# Recognition of a leucine-binding protein domain by a helical minibinder

The target was a leucine-binding protein domain-containing protein, possibly represented here by a single domain.

Target sequence: MNTVQHVLDVDPSLESEMLTLIALMKQNKPAIHDIVIGCSRHEAYIHTAYQFKALWEAYGGPFSDGGQVLAVVDWNEHSKSFNKYIRRIERHNPDAFVALGSTEGFEQIMRRLHRITDIKAHRTYVMSTLASQSMINSGGMFIFEGMQGVTPFGHNFVVESGMLQVK

Starting 78-residue minibinder: SPKSKIFLEYEKKMAEFQAKTDKYGKAGDHEKLKELTAEAIEYKKDFNKNDLDKISDEEKELAGDLFLVVKISITRSP

This is the structural model for those sequences.
Amino acid sequence: MNTVQHVLDVDPSLESEMLTLIALMKQNKPAIHDIVIGCSRHEAYIHTAYQFKALWEAYGGPFSDGGQVLAVVDWNEHSKSFNKYIRRIERHNPDAFVALGSTEGFEQIMRRLHRITDIKAHRTYVMSTLASQSMINSGGMFIFEGMQGVTPFGHNFVVESGMLQVK
Amino acid sequence: SPKSKIFLEYEKKMAEFQAKTDKYGKAGDHEKLKELTAEAIEYKKDFNKNDLDKISDEEKELAGDLFLVVKISITRSP
């Protein structure tokens, strides 16, 4: 059947979430234009990452006239070493890091970004599957401090003092 | 601060898109919502090409905000 027609068919609630996250990122000062997208290595998450890439290229940037995606980096959730993924993210020197997927691999990514790079949580934006208080608790509050995102209900959040604060 | 004539025309157009979104959404008219989406995207592309550089940075940011609201509204319509 029409697989080509389904490549760009975004579930309306998922598209709304992605546009809401883009609107949140648009508020940032200094302006965000060039991003890296990271995701768990699962076909559904990779597909969603490329849908976000298309929306960012169309509507990203401070004027909603289009941003740039420098790379899409997917990681094995159960990798013994995450260092190669950190290098792929860091070498592009992005304005922001955007992430989606499962919490376990993402926690490993954020621990390493915090420890060895300038890409800190306050420049990180996440889709709703990563809006997890339990991840924030188990990963250490300072690792996620300042991280922003969208909840499954379409609200913005920010991590403040180890708490997912819905705005 | 005073809004430029170019921005005020854009603002009016965004309000028209929002009103149509409400109308077609209440009617459940999915085909008209798809047509509206394409129309809004094309309008924004033309505005970016022809008019964006003629308004202030503050107006550029507000124009982007208004477009995202319209786009999100259309997407959330039943």

The target's site combined a helical surface running from P12 to Q27 with nearby K29, Y59 and a loop spanning P62 to D65. The binder faced it mainly through helix 3, supported by helix 2. All structures described, and all gains, losses and ties in binding, were computed rather than measured.

## 1. Positions 52 and 67

The starting design, as the current lead, received L to K at position 52 and F to I at position 67. Binder L52 had rested against target D65, and F67 against target Y59. In summary, the prediction was a large setback.

No reliable binding arrangement emerged. Both substitutions altered nonpolar contacts, and either could have been responsible.

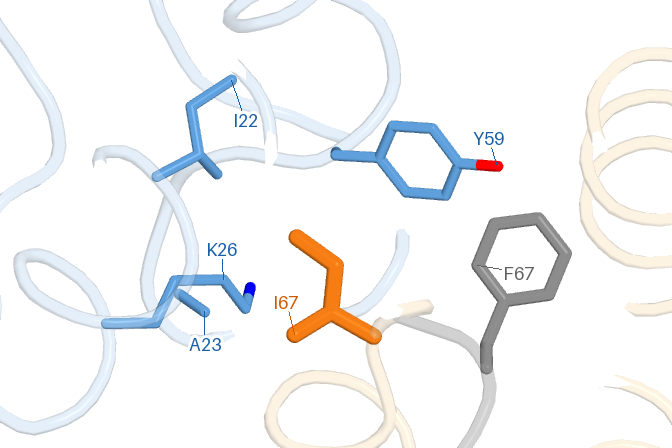
F to I at position 67 near target I22, A23, K26 and Y59, with the old side chain gray, the new one orange and target residues blue. These views use one predicted model apiece and draw its polar contacts as dashes; some don't hold up in repeat predictions, and the text doesn't count them.

## 2. Position 61

This variant carried E to D at position 61, in helix 3. The glutamate had formed a salt bridge with target K29, a backbone hydrogen bond to K26 and a contact with F63. Predicted affinity fell sharply.

The binder could not be placed with confidence. Since charge was conserved, the shorter side chain's reduced reach was the likely problem.

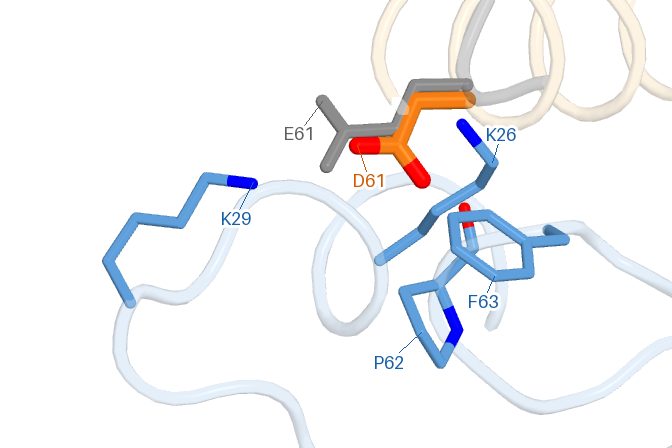
E to D at position 61, overlaid on the earlier pose, with target K26, K29, P62 and F63.

## 3. Position 75

The substitution T to V at position 75 altered a helix 3 residue lying against target P12, E15 and S16. Modelled binding surpassed that of the current lead, and V75 was carried forward.

Valine kept the same neighbours. Exchanging a hydroxyl for a methyl preserved the branched shape and probably made the side chain less costly to bury.

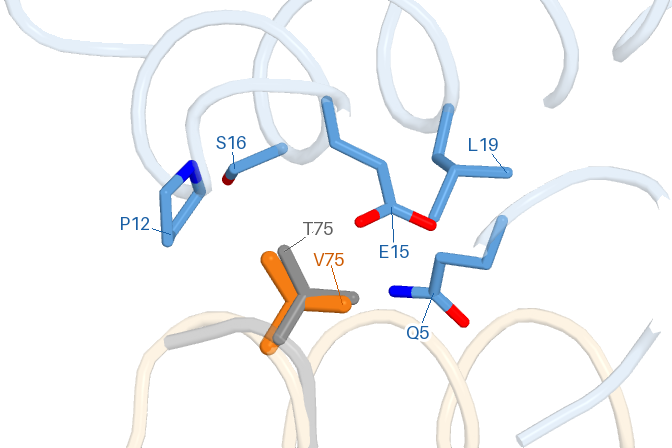
T to V at position 75, with target Q5, P12, E15, S16 and L19.

## 4. Positions 71 and 72

Helix 3 received K to R at position 71 and I to Y at position 72. Both old residues had touched target L19, and K71 had also met Y59 and paired with E15. Applied together, the substitutions yielded a much looser predicted binder.

The complex was uncertain. Either larger side chain might have crowded the surface around target L19.

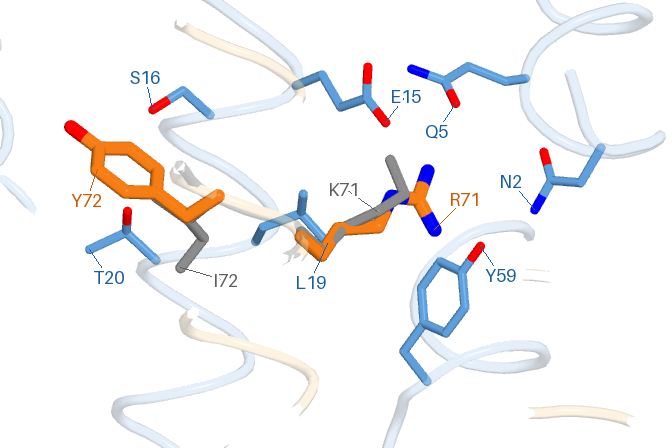
K to R at position 71 and I to Y at position 72, overlaid on the earlier pose, with target E15, L19 and Y59.

## 5. Position 48

In helix 2, N to K at position 48 replaced a residue that had only grazed target D65. Computationally, this variant bound less favorably than the current lead.

The lysine lay against target D65 and hydrogen-bonded to its backbone, while binder K44 gained a hydrogen bond to the backbone of target S64. These added contacts did not explain the loss.

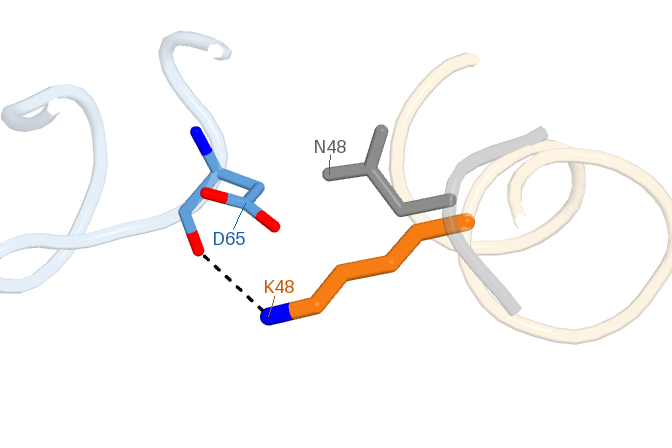
N to K at position 48, with target D65.

## 6. Position 67

Here F to I at position 67 was made alone, removing the ring that had met target Y59. The predicted result was a major setback.

The binder adopted a different pose, with I67 against target I22, A23 and K26. The aromatic contact may therefore have helped to set the orientation of helix 3.

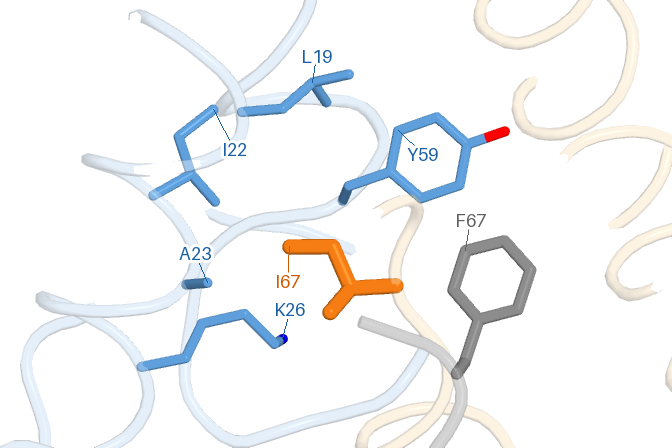
F to I at position 67, with target L19, I22, A23, K26 and Y59.

## 7. Positions 61 and 64

This variant combined E to F at position 61 with G to E at position 64. Binder E61 had engaged target K26, K29 and F63, while G64 had brushed target K26, F63 and S64. A large loss of predicted affinity followed.

No dependable pose was found. A glutamate may not have fitted where glycine approached the target loop, although its effect was not isolated.

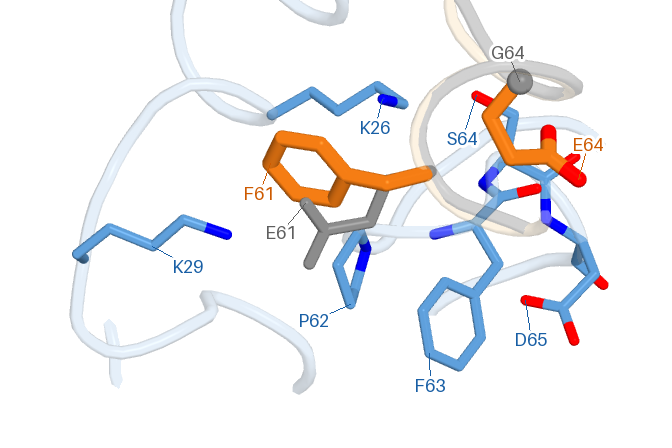
E to F at position 61 and G to E at position 64, overlaid on the earlier pose, with target K26, K29, F63 and S64.

## 8. Positions 60 and 61

The substitutions were K to R at position 60 and E to D at position 61. Both old residues had touched target F63, with E61 also holding K26 and K29. Computed binding trailed far behind that of the current lead.

The binder's placement was unresolved. Aspartate alone had already been damaging, so little could be inferred about arginine.

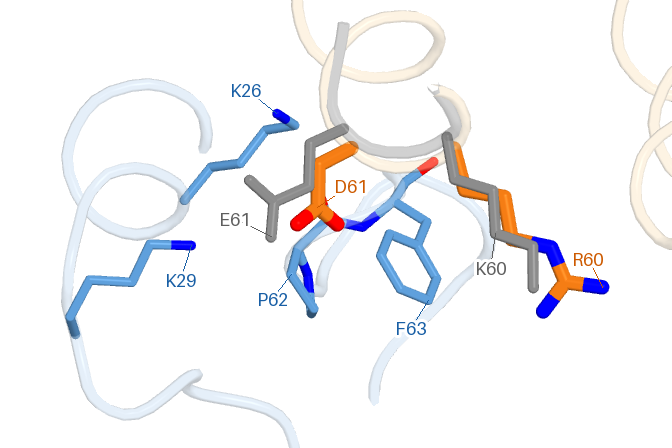
K to R at position 60 and E to D at position 61, overlaid on the earlier pose, with target K26, K29, P62 and F63.

## 9. Positions 52 and 60

This variant paired L to R at position 52 with K to T at position 60, replacing residues that had met target D65 and F63, respectively. The pair yielded a far weaker binder in the prediction.

New contacts could not be assigned reliably. Packing against the target loop may have suffered at either position, despite arginine's potential attraction to aspartate.

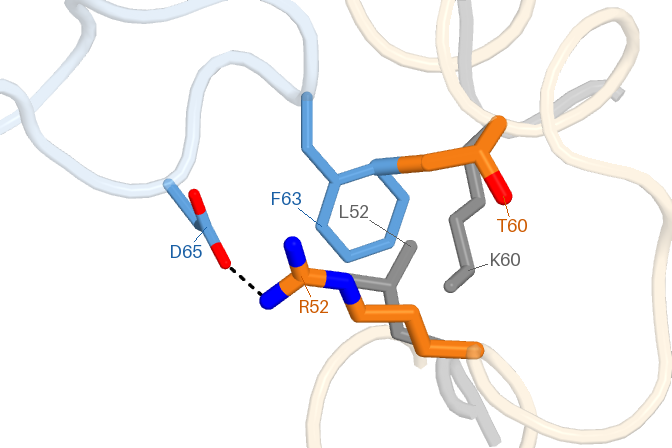
L to R at position 52 and K to T at position 60, with target F63 and D65.

## 10. Position 76

Near the end of helix 3, R to N at position 76 replaced a hydrogen-bond partner of target S16 and T20. Computationally, the variant bound far less favorably than the current lead.

No convincing complex resulted. Asparagine can also donate hydrogen bonds, but it was probably too short to reach these partners.

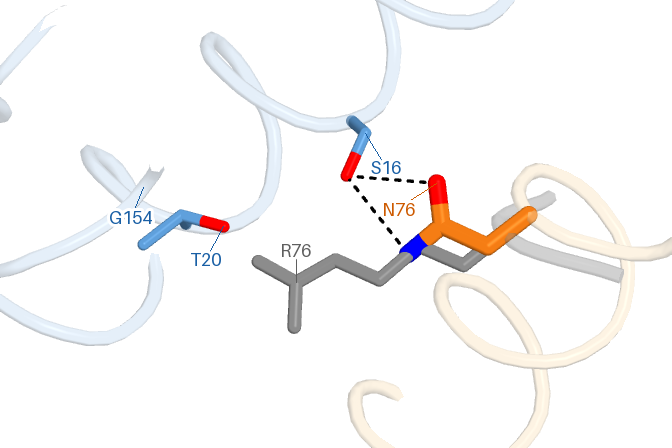
R to N at position 76, with target S16, T20 and G154.

## 11. Positions 64 and 75

The binder received G to T at position 64 and V to Q at position 75. The glycine had skimmed target K26, F63 and S64, and the valine had covered P12, E15 and S16. Overall, the prediction was a severe setback.

The pose was uncertain. Crowding by threonine and burial of a polar glutamine were both plausible causes.

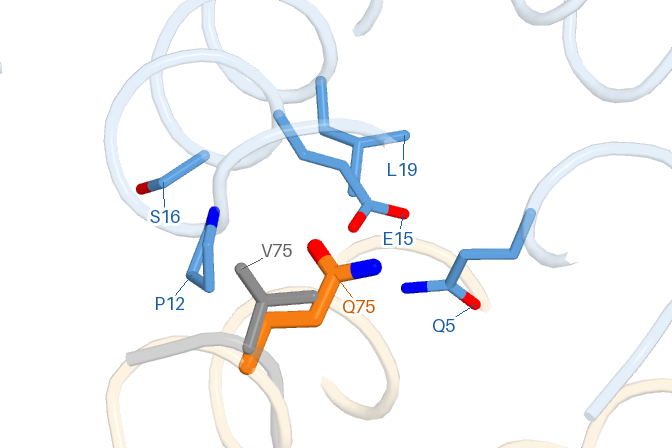
V to Q at position 75, overlaid on the earlier pose, with target Q5, P12, E15, S16 and L19.

## 12. Position 41

In helix 2, I to L at position 41 changed a residue in light contact with target N2, Q5 and Y59. Predicted affinity declined.

Leucine retained only a glancing contact with Y59, while binder V75 gained one with target L19. These small shifts offered no clear explanation.

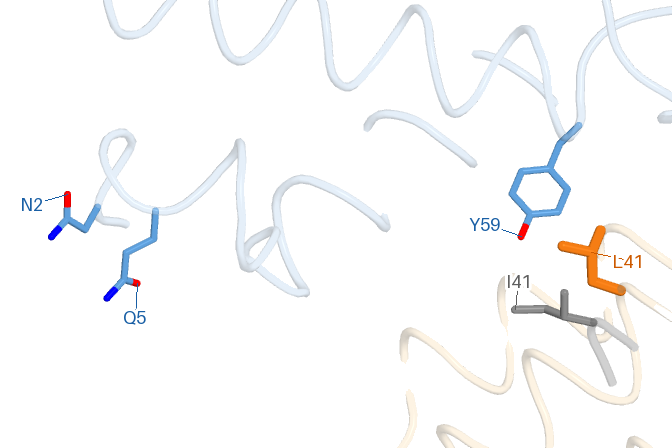
I to L at position 41, with target N2, Q5 and Y59.

## 13. Position 60

The substitution K to I at position 60 replaced the helix 3 lysine lying against target F63. Modelled binding fell far short of that of the current lead.

No trustworthy arrangement was obtained. Lysine's long, flexible chain may have followed the aromatic ring in a way that a shorter, branched residue could not.

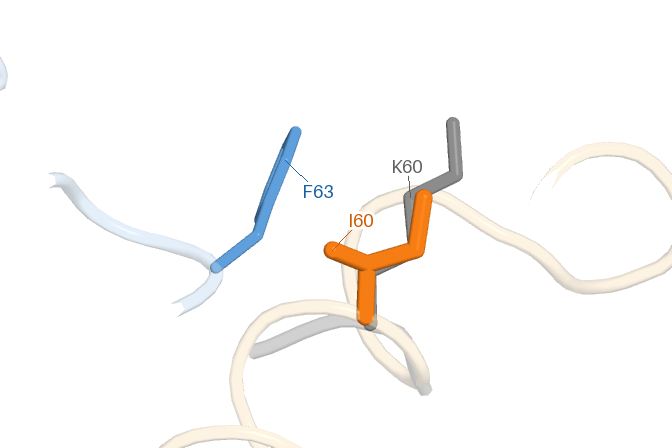
K to I at position 60, overlaid on the earlier pose, with target F63.

## 14. Position 71

This variant carried K to L at position 71. The lysine had formed a salt bridge with target E15 and leaned on L19 and Y59. The substitution yielded a tighter predicted binder, which became the current lead.

Leucine gave up the salt bridge but kept L19 and Y59, suggesting that these neighbours suited a nonpolar residue. Elsewhere, binder N48 settled against target D65, and binder D65 gained a hydrogen bond to target Q27.

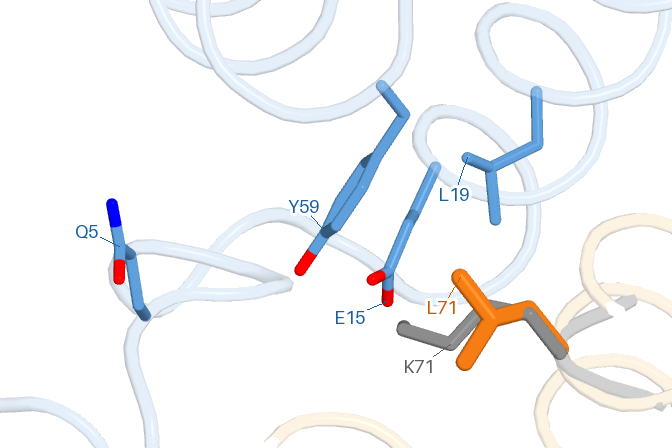
K to L at position 71, with target Q5, E15, L19 and Y59.

## 15. Positions 37 and 78

The substitutions were T to K at position 37 and P to L at position 78. In helix 2, T37 had touched target H6, whereas the terminal P78 had lacked a steady partner. Computationally, the variant bound far more favorably than the current lead, and both substitutions were kept.

Binder K37 lay against target L8 and formed a salt bridge with E15, the former partner of binder K71. Binder L78 met target P12. Renewed charge pairing and added nonpolar contact could each have contributed.

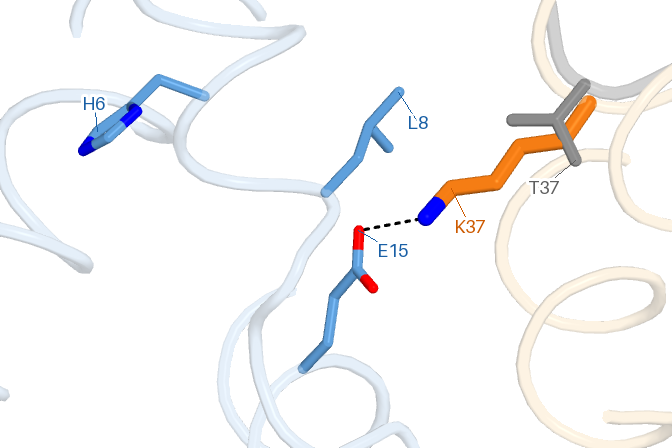
T to K at position 37, with target H6, L8 and E15.

## 16. Positions 61 and 65

Helix 3 received E to W at position 61 and D to E at position 65. Binder E61 had engaged target K26, K29 and F63, while binder D65 had paired with K26 and hydrogen-bonded to Q27. On balance, the predicted change was neutral, and neither substitution was kept.

Both salt bridges disappeared. Tryptophan retained the backbone hydrogen bond and spread over target K26, Q27, P62 and F63, while E65 still bonded to Q27. Broader packing may have offset the lost charge pairs.

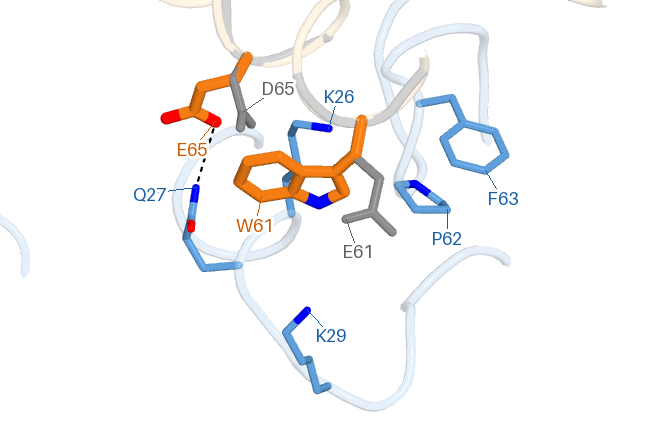
E to W at position 61 and D to E at position 65, with target K26, Q27, K29, P62 and F63.

## 17. Position 41

The substitution I to V at position 41 shortened a side chain that now rested on target V4. Predicted affinity stayed about level, and the current lead was retained.

Valine only grazed target Y59, suggesting that the V4 contact contributed little.

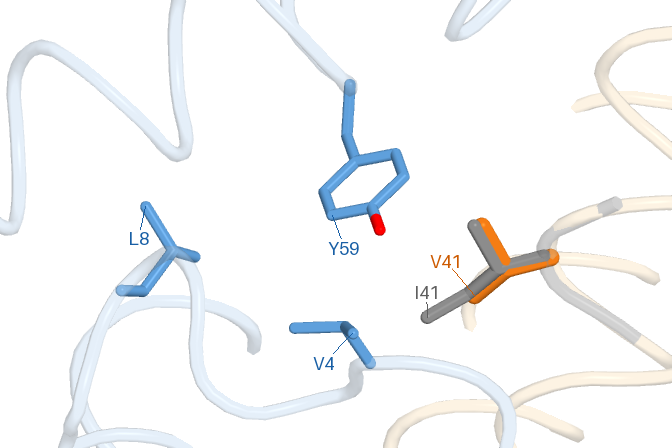
I to V at position 41, with target V4, L8 and Y59.

## 18. Positions 40 and 61

This variant joined A to L at position 40 with E to M at position 61. The alanine had made no lasting target contact, while the glutamate had met target K26, K29 and F63. Modelled binding resembled that of the current lead, which stayed in place.

Leucine likewise found no steady partner. Methionine kept the K26 backbone hydrogen bond and the F63 contact, suggesting that the K29 salt bridge was dispensable in this background.

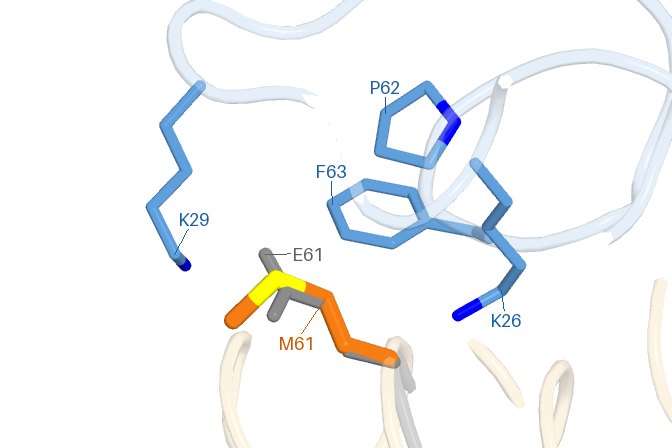
E to M at position 61, with target K26, K29, P62 and F63.

## The design and the target's preferences

The best design carried K37, L71, V75 and L78. It had a confidently modelled interface and was predicted to bind far better than the start.

Final sequence: SPKSKIFLEYEKKMAEFQAKTDKYGKAGDHEKLKELKAEAIEYKKDFNKNDLDKISDEEKELAGDLFLVVLISIVRSL

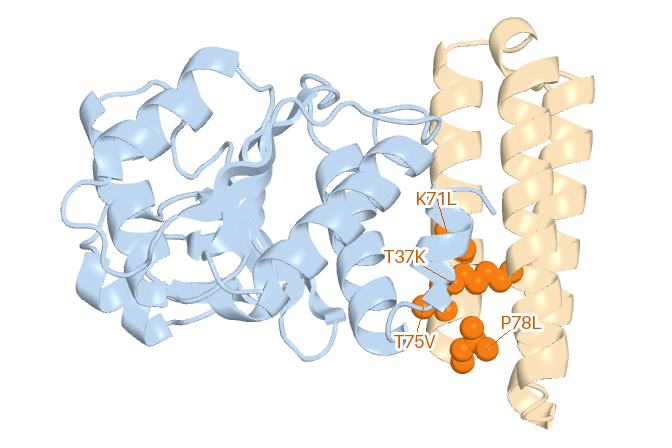
The final complex, with the target pale blue, the binder pale orange and side chains that differ from the start as orange spheres.

The predictions favored a nonpolar face on helix 3: aromatic F67 against target Y59, and aliphatic L68, L71, I72 and V75 along target A23, L19 and P12. Around it, they favored a long hydrogen-bond donor at position 76 for target S16 and T20 and, as a pair, K37 for target E15 with L78 for P12. Near target F63, they favored lysine at position 60 and enough reach at position 61, where glutamate served and methionine or tryptophan was tolerated in paired substitutions. Binder D65 supplied polar contacts to target K26 and Q27.

The predictions argued against the shorter side chains tried at positions 60, 61, 67 and 76, and against lysine at 48 or leucine at 41. Positive charge at 52, added bulk at 64 or 72 and glutamine at 75 also appeared unfavorable, although each was examined only alongside another substitution.